User: A phenylalanine beside two leucines gives this site on the NlpC/P60 domain-containing protein from Aureispira an oily patch, with loops nearby. The binder is a nanobody, numbered sequentially along its chain.

Target: MQKSTVNLFVLLISSLLFFNSCQTTRSTSTSTKYKKVSAETALRQGLIKDAEKYKGIKYKYAGKDPKGFDCSGFTYYVCSKHDIKLSGNSGSQSKQGTEVPISKVKPGDLLFFGRNGRAGKIQHVGIVYKNTSEGLYMIHSSSKRGIVIDNVTSSKYWKPRLLFAKTVLDLKGKS

Starting nanobody: EVQLVESGGGLVQAGGSLRLSCVASGITFFGYTMAWYRQPPGNERDWVATINELGTDYADSVKGRFTVSRDNAKNTLYLQMNSLEPEDTATYYCWDFVRSIWGQGTLVTVSS

Modelled complex:
Amino acid sequence: MQKSTVNLFVLLISSLLFFNSCQTTRSTSTSTKYKKVSAETALRQGLIKDAEKYKGIKYKYAGKDPKGFDCSGFTYYVCSKHDIKLSGNSGSQSKQGTEVPISKVKPGDLLFFGRNGRAGKIQHVGIVYKNTSEGLYMIHSSSKRGIVIDNVTSSKYWKPRLLFAKTVLDLKGKS
Amino acid sequence: EVQLVESGGGLVQAGGSLRLSCVASGITFFGYTMAWYRQPPGNERDWVATINELGTDYADSVKGRFTVSRDNAKNTLYLQMNSLEPEDTATYYCWDFVRSIWGQGTLVTVSS
């Protein structure tokens, strides 16, 4: 009777250990990737929602706050709300972050524009608003229209001036 | 160190064709936006062609004669030059927009 009771307790302990092992064997690698993607998506959505608040704000040369924005002042201000520090001008901003293929840009990525005749000269920056089969859209401070949403891929003005794209999300939390 | 190296320049008769290549060393992939520029003797560098994922664009002076292309598997940028004219005589450079680096240049001379 005592040997049978001891064997029963050992079996119960083994069962508890198996249950604990199953709970701790969650796919950490898959969970880590999933969590990163979800957190990134939330950040991108937050950036765009913040950017939308300023639609219609007028353009202001060297403007960096809601009293008026220039192109890089707008990207600077919106990104600063999310602990992403950008340089004060579009040329310097174009050196930050990591290049993203234009076909793979996501909301919150930056688009850099210039003329082909001026290698290395960046003349404008905008924030990717959406990238769908309907087109690549940006929200940006236009010198004539203030903060607006434009379709880049259908624009005779913006499409030929689009040089490259950057993600700046890898700058979050880095002073 | 990252370097861009152009090749394929040389002497060619007017009306002829030439293909330039640009390869990178020290990296496994170019930036997604690359360009060709040229510097005629005694002049500034002029834009020739740009390629990115949205397509290609050309200076008016070379439209219909020049074609920019790239082979990402070989990490190589190309410029096919057809119907060459003496005015195409220049040193040709490739440019990486993101990295802001020039190649070493390759000389093209088009004789009458």

How do they meet?

Reply: Every structure and effect here comes from a prediction model, with no experimental confirmation. The binder's CDR1 lies by target E99 and P101, CDR2 by I102 and K159, and CDR3 against L163 and F164, while its framework meets the N116 to G120 loop. Each mutant is made from and compared with the incumbent, the best design so far.

User: Is L54->F predicted to bind better, worse or the same?

Reply: Worse. In CDR2, leucine rests on target I102 and K159, and the ring also reaches L136, T153 and L162. Binder Y32 loses its hydrogen bond to the backbone of target E99, which may offset the extra packing.

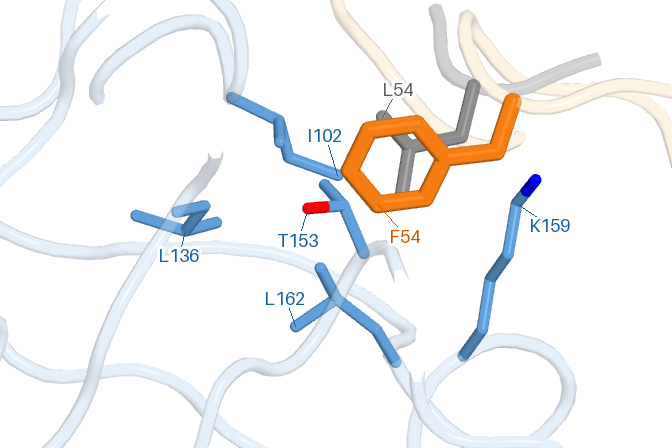
L54->F among target I102, L136 and K159, with the old side chain gray, the new orange and target residues blue. Only one of the repeated predictions is pictured each time, with dashes for its possible hydrogen bonds; the text goes by what most predictions agree on, which may be fewer bonds.

User: Is Y32->H + L54->D + F97->Q a predicted improvement?

Reply: No, a large step backward, with no reliable placement of the binder. Polar groups replace side chains that cover target P101, I102, L163 and F164, plausibly a poor match for those nonpolar surfaces.

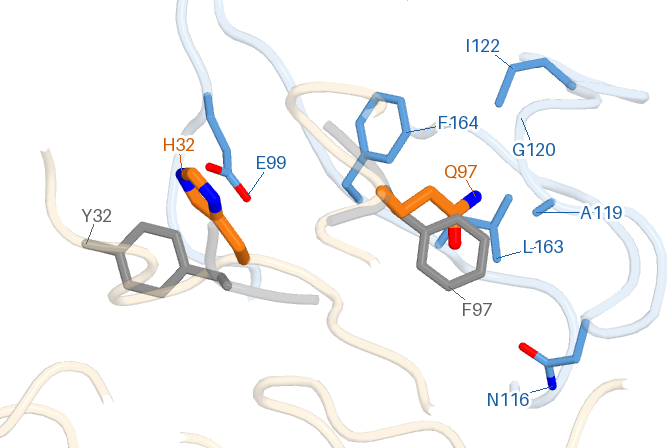
F97->Q and Y32->H near target E99 and L163, overlaid on the earlier pose.

User: Would you classify G31->S + F97->G + S100->D as affinity-enhancing, affinity-reducing or neutral?

Reply: Strongly affinity-reducing, by prediction. Without its ring, CDR3 position 97 only grazes target L163 and F164. Position 100 loses its hydrogen bond to target K95, and the new serine finds no steady partner. The blame cannot be divided.

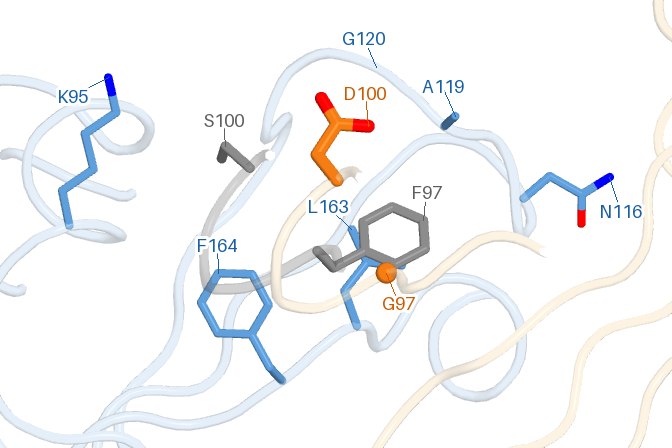
F97->G and S100->D near target K95, L163 and F164.

User: Is Y32->L + L54->I + S100->H predicted to strengthen or weaken binding?

Reply: To weaken it greatly. Leucine and isoleucine keep the old packing, but position 32 no longer hydrogen-bonds to target E99, nor position 100 to K95. Binder F97 also slips off target L163, suggesting a shifted fit.

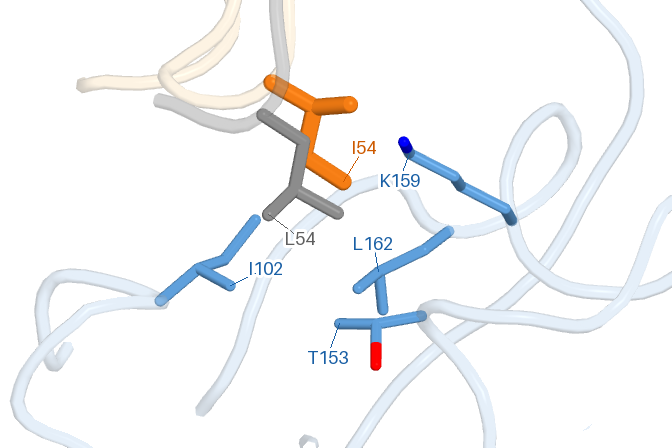
L54->I beside target I102, K159 and L162.

User: Will Y32->M + N52->W + L54->T engage the target more strongly?

Reply: No, far less strongly in the model, which finds no convincing pose. Binder N52 hydrogen-bonds to the backbone of target L162, and tryptophan may be too bulky there, though the other changes could also matter.

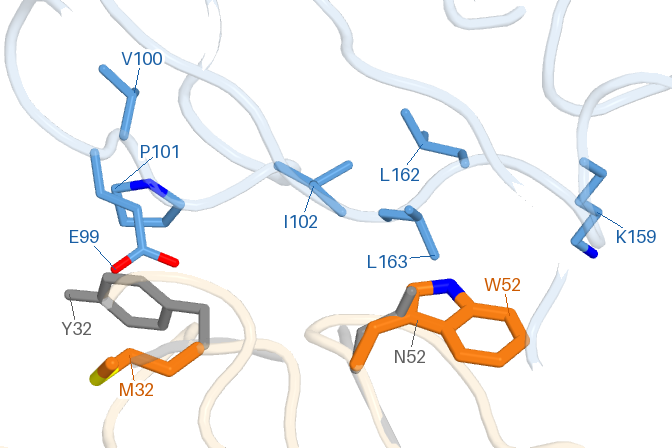
N52->W and Y32->M near target P101 and L162, overlaid on the earlier pose.

User: Does F29->I + E53->P + F97->Y come out better, worse or the same?

Reply: Better in the prediction, making it the incumbent. Tyrosine keeps target L163, leaves F164, and adds A119, G120 and a hydrogen bond to N116. Proline trades glutamate's hydrogen bonds to target I102 and S103 for packing on I102, whose backbone now pairs with binder G31. Position 29 has no steady contact either way. No single change can claim the gain.

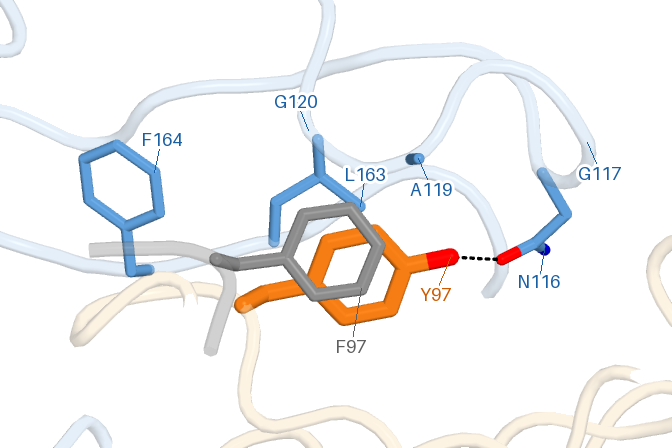
F97->Y beside target N116, A119 and L163.

User: Is T50->Y + P53->I + V98->H an improvement?

Reply: No, a major predicted setback, with no dependable pose. The original residues hydrogen-bond to target N116 and touch I102 and F164, respectively. All three replacements are larger, so crowding is plausible.

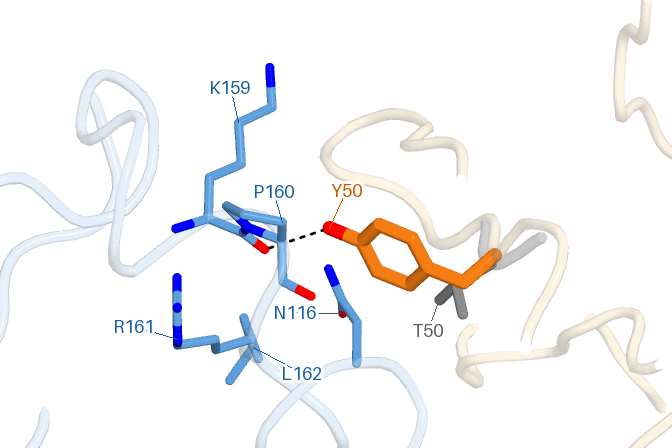
T50->Y near target N116 and P160.

User: Is N52->G affinity-enhancing, affinity-reducing or neutral?

Reply: Affinity-reducing, as modelled. This CDR2 asparagine hydrogen-bonds to the backbone of target K159 and L162, while glycine holds nothing steadily. Binder Y97 also leaves target A119 and G120, so the amide probably helps seat the wider interface.

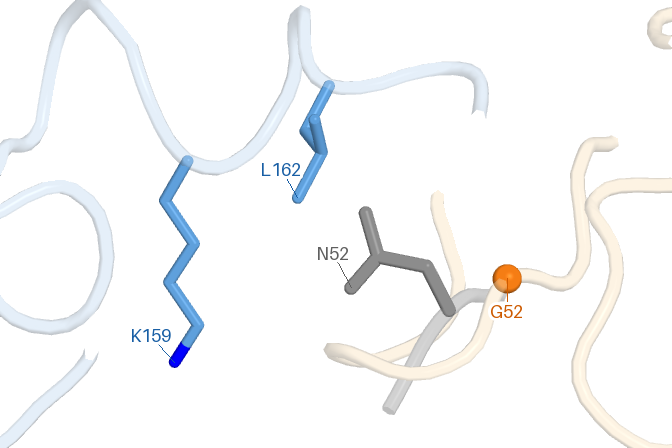
N52->G beside target K159 and L162.

User: Should L54->P + D57->N + R99->H strengthen or weaken binding?

Reply: It is predicted to weaken it sharply. Histidine reduces arginine's salt bridge with target E99 to a hydrogen bond. Proline loses target V152 but gains a backbone bond to K159, and asparagine stays on P160. Binder Y97 also lets go of the target's N116 loop.

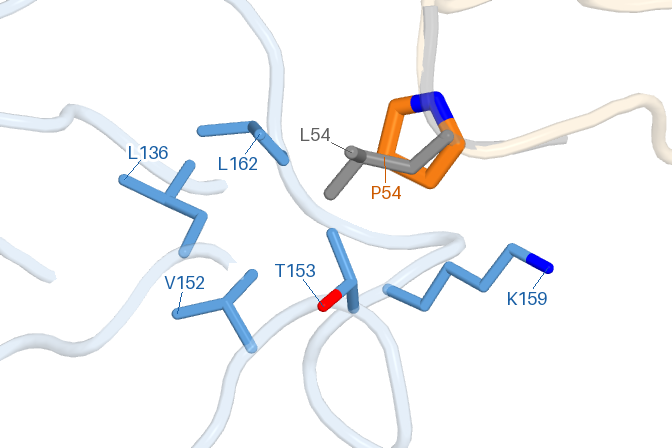
L54->P near target V152, K159 and L162.

User: Will Y32->D + N52->D + R99->K let the binder hold on more strongly?

Reply: No, much less strongly by prediction, and its placement is uncertain. Aspartate removes the ring lying on target V100 and P101. At 52 it cannot donate hydrogen bonds as the amide can, and lysine may not reproduce arginine's pairing with target E99.

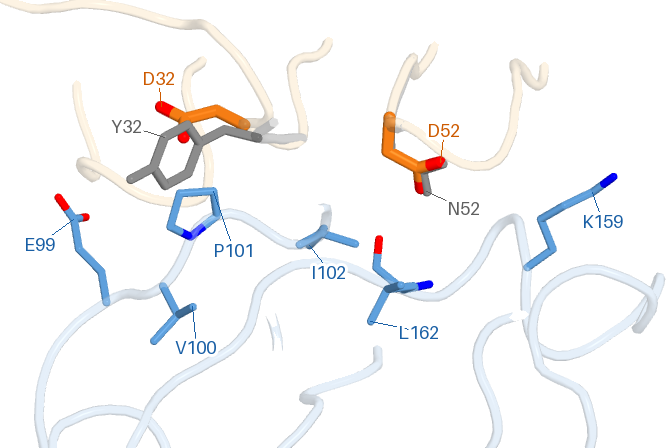
N52->D and Y32->D near target P101 and L162, overlaid on the earlier pose.

User: Is V98->A better, worse or the same?

Reply: Predicted to be better, so it becomes the incumbent. Both CDR3 side chains touch target F164, and binder L54 loses target L162. The contacts do not explain the gain, though a smaller residue may sit more easily against the ring.

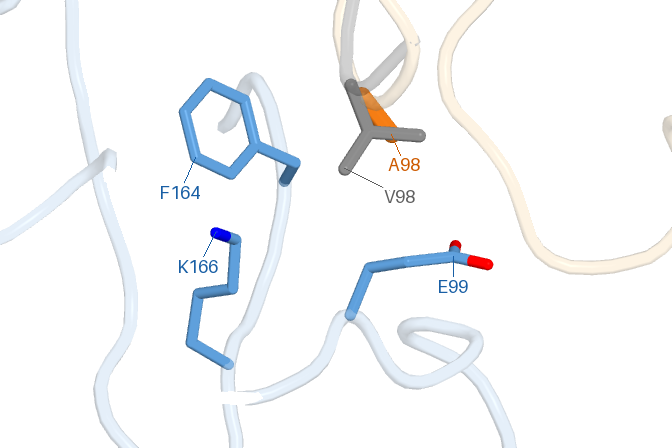
V98->A beside target F164.

User: Does L54->F + D57->S + S100->K improve on the incumbent?

Reply: Yes, a predicted improvement, and it is carried forward. Phenylalanine keeps target T153 and K159, exchanging V152 for I102, L136 and L162. Serine loosens the contact with target P160, lysine just brushes F164, and binder W95 gains a hydrogen bond to the backbone of target A119. Since L54->F alone hurt the starting design, context or the accompanying changes probably matter.

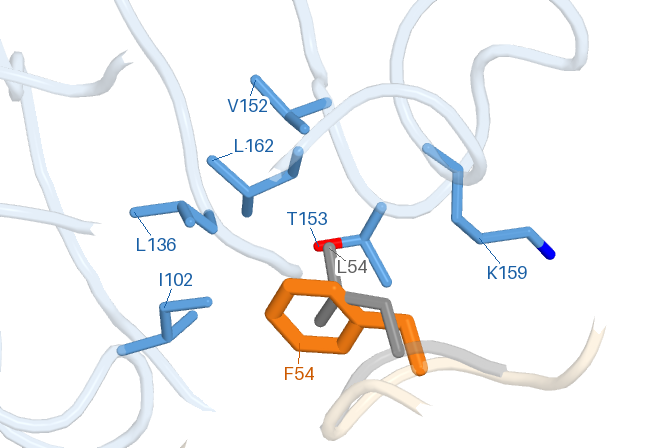
L54->F among target I102, L136 and L162.

User: How does F54->N classify: affinity-enhancing, affinity-reducing or neutral?

Reply: Markedly affinity-reducing in the model. Asparagine keeps target T153 and K159 but abandons I102, L136 and L162. A small polar amide seems ill suited to this greasy pocket.

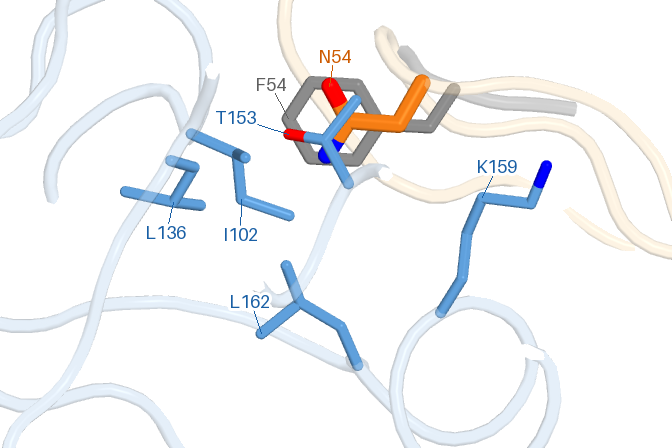
F54->N among target I102, L136 and L162.

User: Is W95->V predicted to strengthen or weaken binding?

Reply: To weaken it greatly. This CDR3 tryptophan covers target A119 and hydrogen-bonds to its backbone, and valine does neither. Binder T50 and Y97 both lose their bonds to target N116, suggesting that the indole steadies the grip on the whole loop.

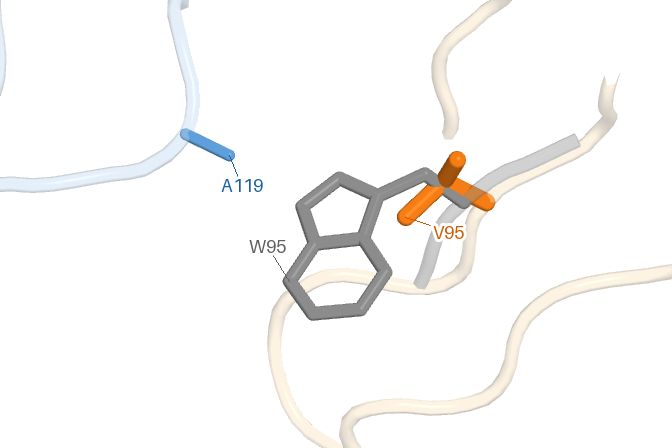
W95->V beside target A119.

User: Will P53->G + S57->R + A98->P engage the target more strongly?

Reply: No, far less strongly, as computed. Glycine nearly loses target I102, although arginine gains packing on P160 and the new proline still meets F164. Loosening CDR2 while stiffening CDR3 may distort the fit.

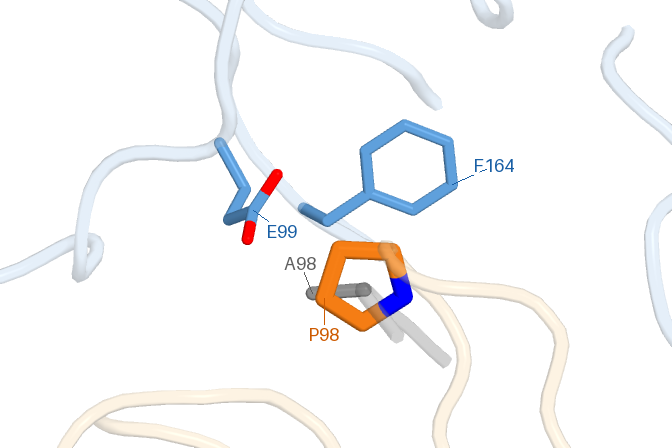
A98->P near target E99 and F164.

User: Is G31->L better, worse or the same?

Reply: Far worse by prediction. This CDR1 position keeps its backbone pairing with target I102 and adds packing on P101, but binder Y32 loses target V100, and binder W95 its bond to A119. The side chain may force the binder to shift.

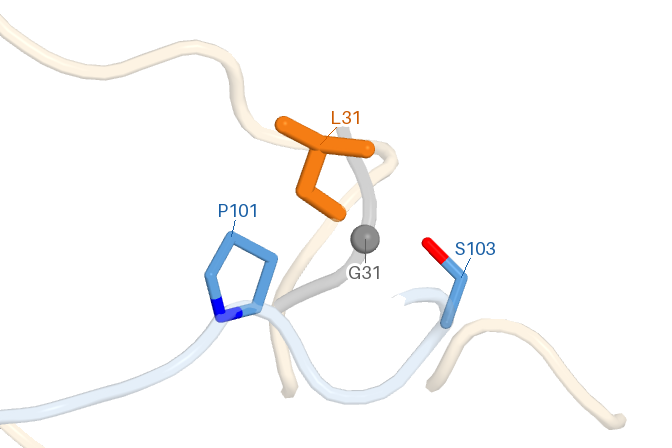
G31->L beside target P101 and S103.

User: Is F30->S + F54->L + S57->T an improvement?

Reply: No, it is predicted to be on par, and the incumbent stays. Leucine holds target V152, T153 and K159, threonine rests on P160, and position 30 still only skims P101. Binder N52 regains its bond to target L162, perhaps offsetting the loss of the W95 hydrogen bond and R99 salt bridge.

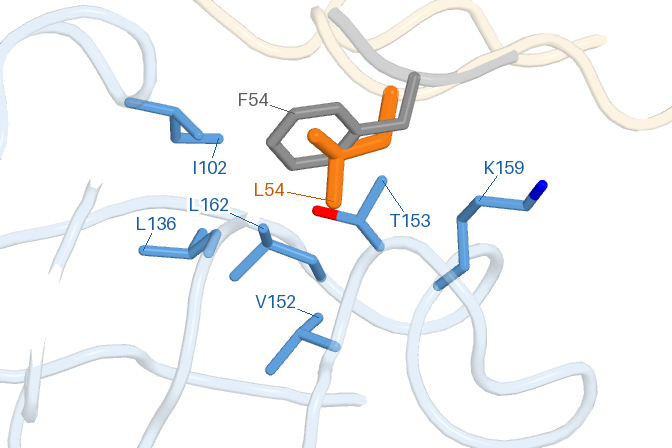
F54->L near target V152, T153 and K159.

User: Is G31->L + T33->Y + Y97->F affinity-enhancing, affinity-reducing or neutral?

Reply: Heavily affinity-reducing, in the prediction. Position 31 loses its pairing with target I102, and position 33 swaps bonds to the backbone of target L162 and L163 for one to N116. Phenylalanine keeps its packing but lacks the hydroxyl for target N116. G31->L is harmful alone, so the others' share is unclear.

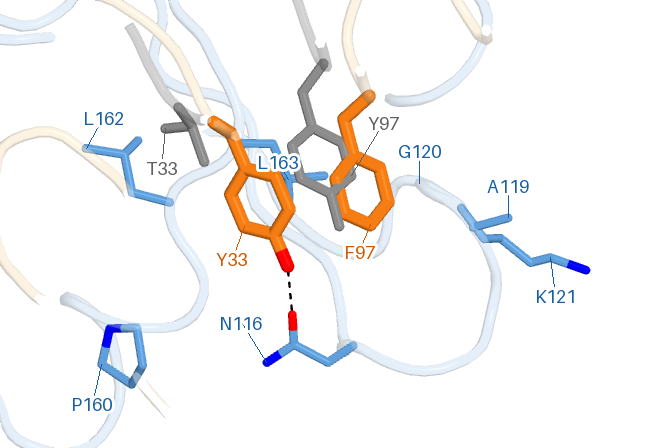
Y97->F and T33->Y near target N116, L162 and L163.

User: Which design is best overall?

Reply: The one carrying F29->I + E53->P + L54->F + D57->S + F97->Y + V98->A + S100->K. It has a confidently modelled interface and is predicted to bind far better than the start.

Final sequence: EVQLVESGGGLVQAGGSLRLSCVASGITIFGYTMAWYRQPPGNERDWVATINPFGTSYADSVKGRFTVSRDNAKNTLYLQMNSLEPEDTATYYCWDYARKIWGQGTLVTVSS

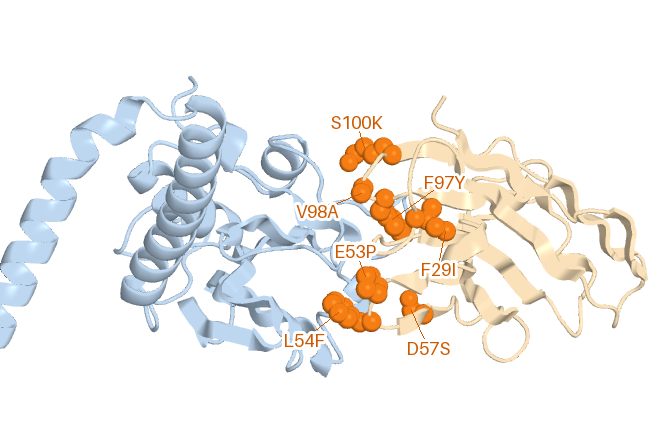
The final complex, target pale blue and binder pale orange, with changed side chains as orange spheres.

User: What does this target want from a binder?

Reply: The predictions favor nonpolar packing combined with hydrogen bonds to exposed backbone. Single changes support binder W95 on target A119, N52 bonding near target K159, glycine at 31 against target I102, and alanine at 98 on target F164. Position 54 suits a sizeable hydrophobe, phenylalanine or leucine depending on context.

Less directly, they favor binder Y97 and T50 bonding to target N116, T33 along target L163, P53 on target I102, Y32 on target P101, and R99 paired with target E99. They argue against bulk at 31, a small polar residue at 54, and trimming 52 or 95. Extra contacts alone are no guide, since they can cost others across the interface.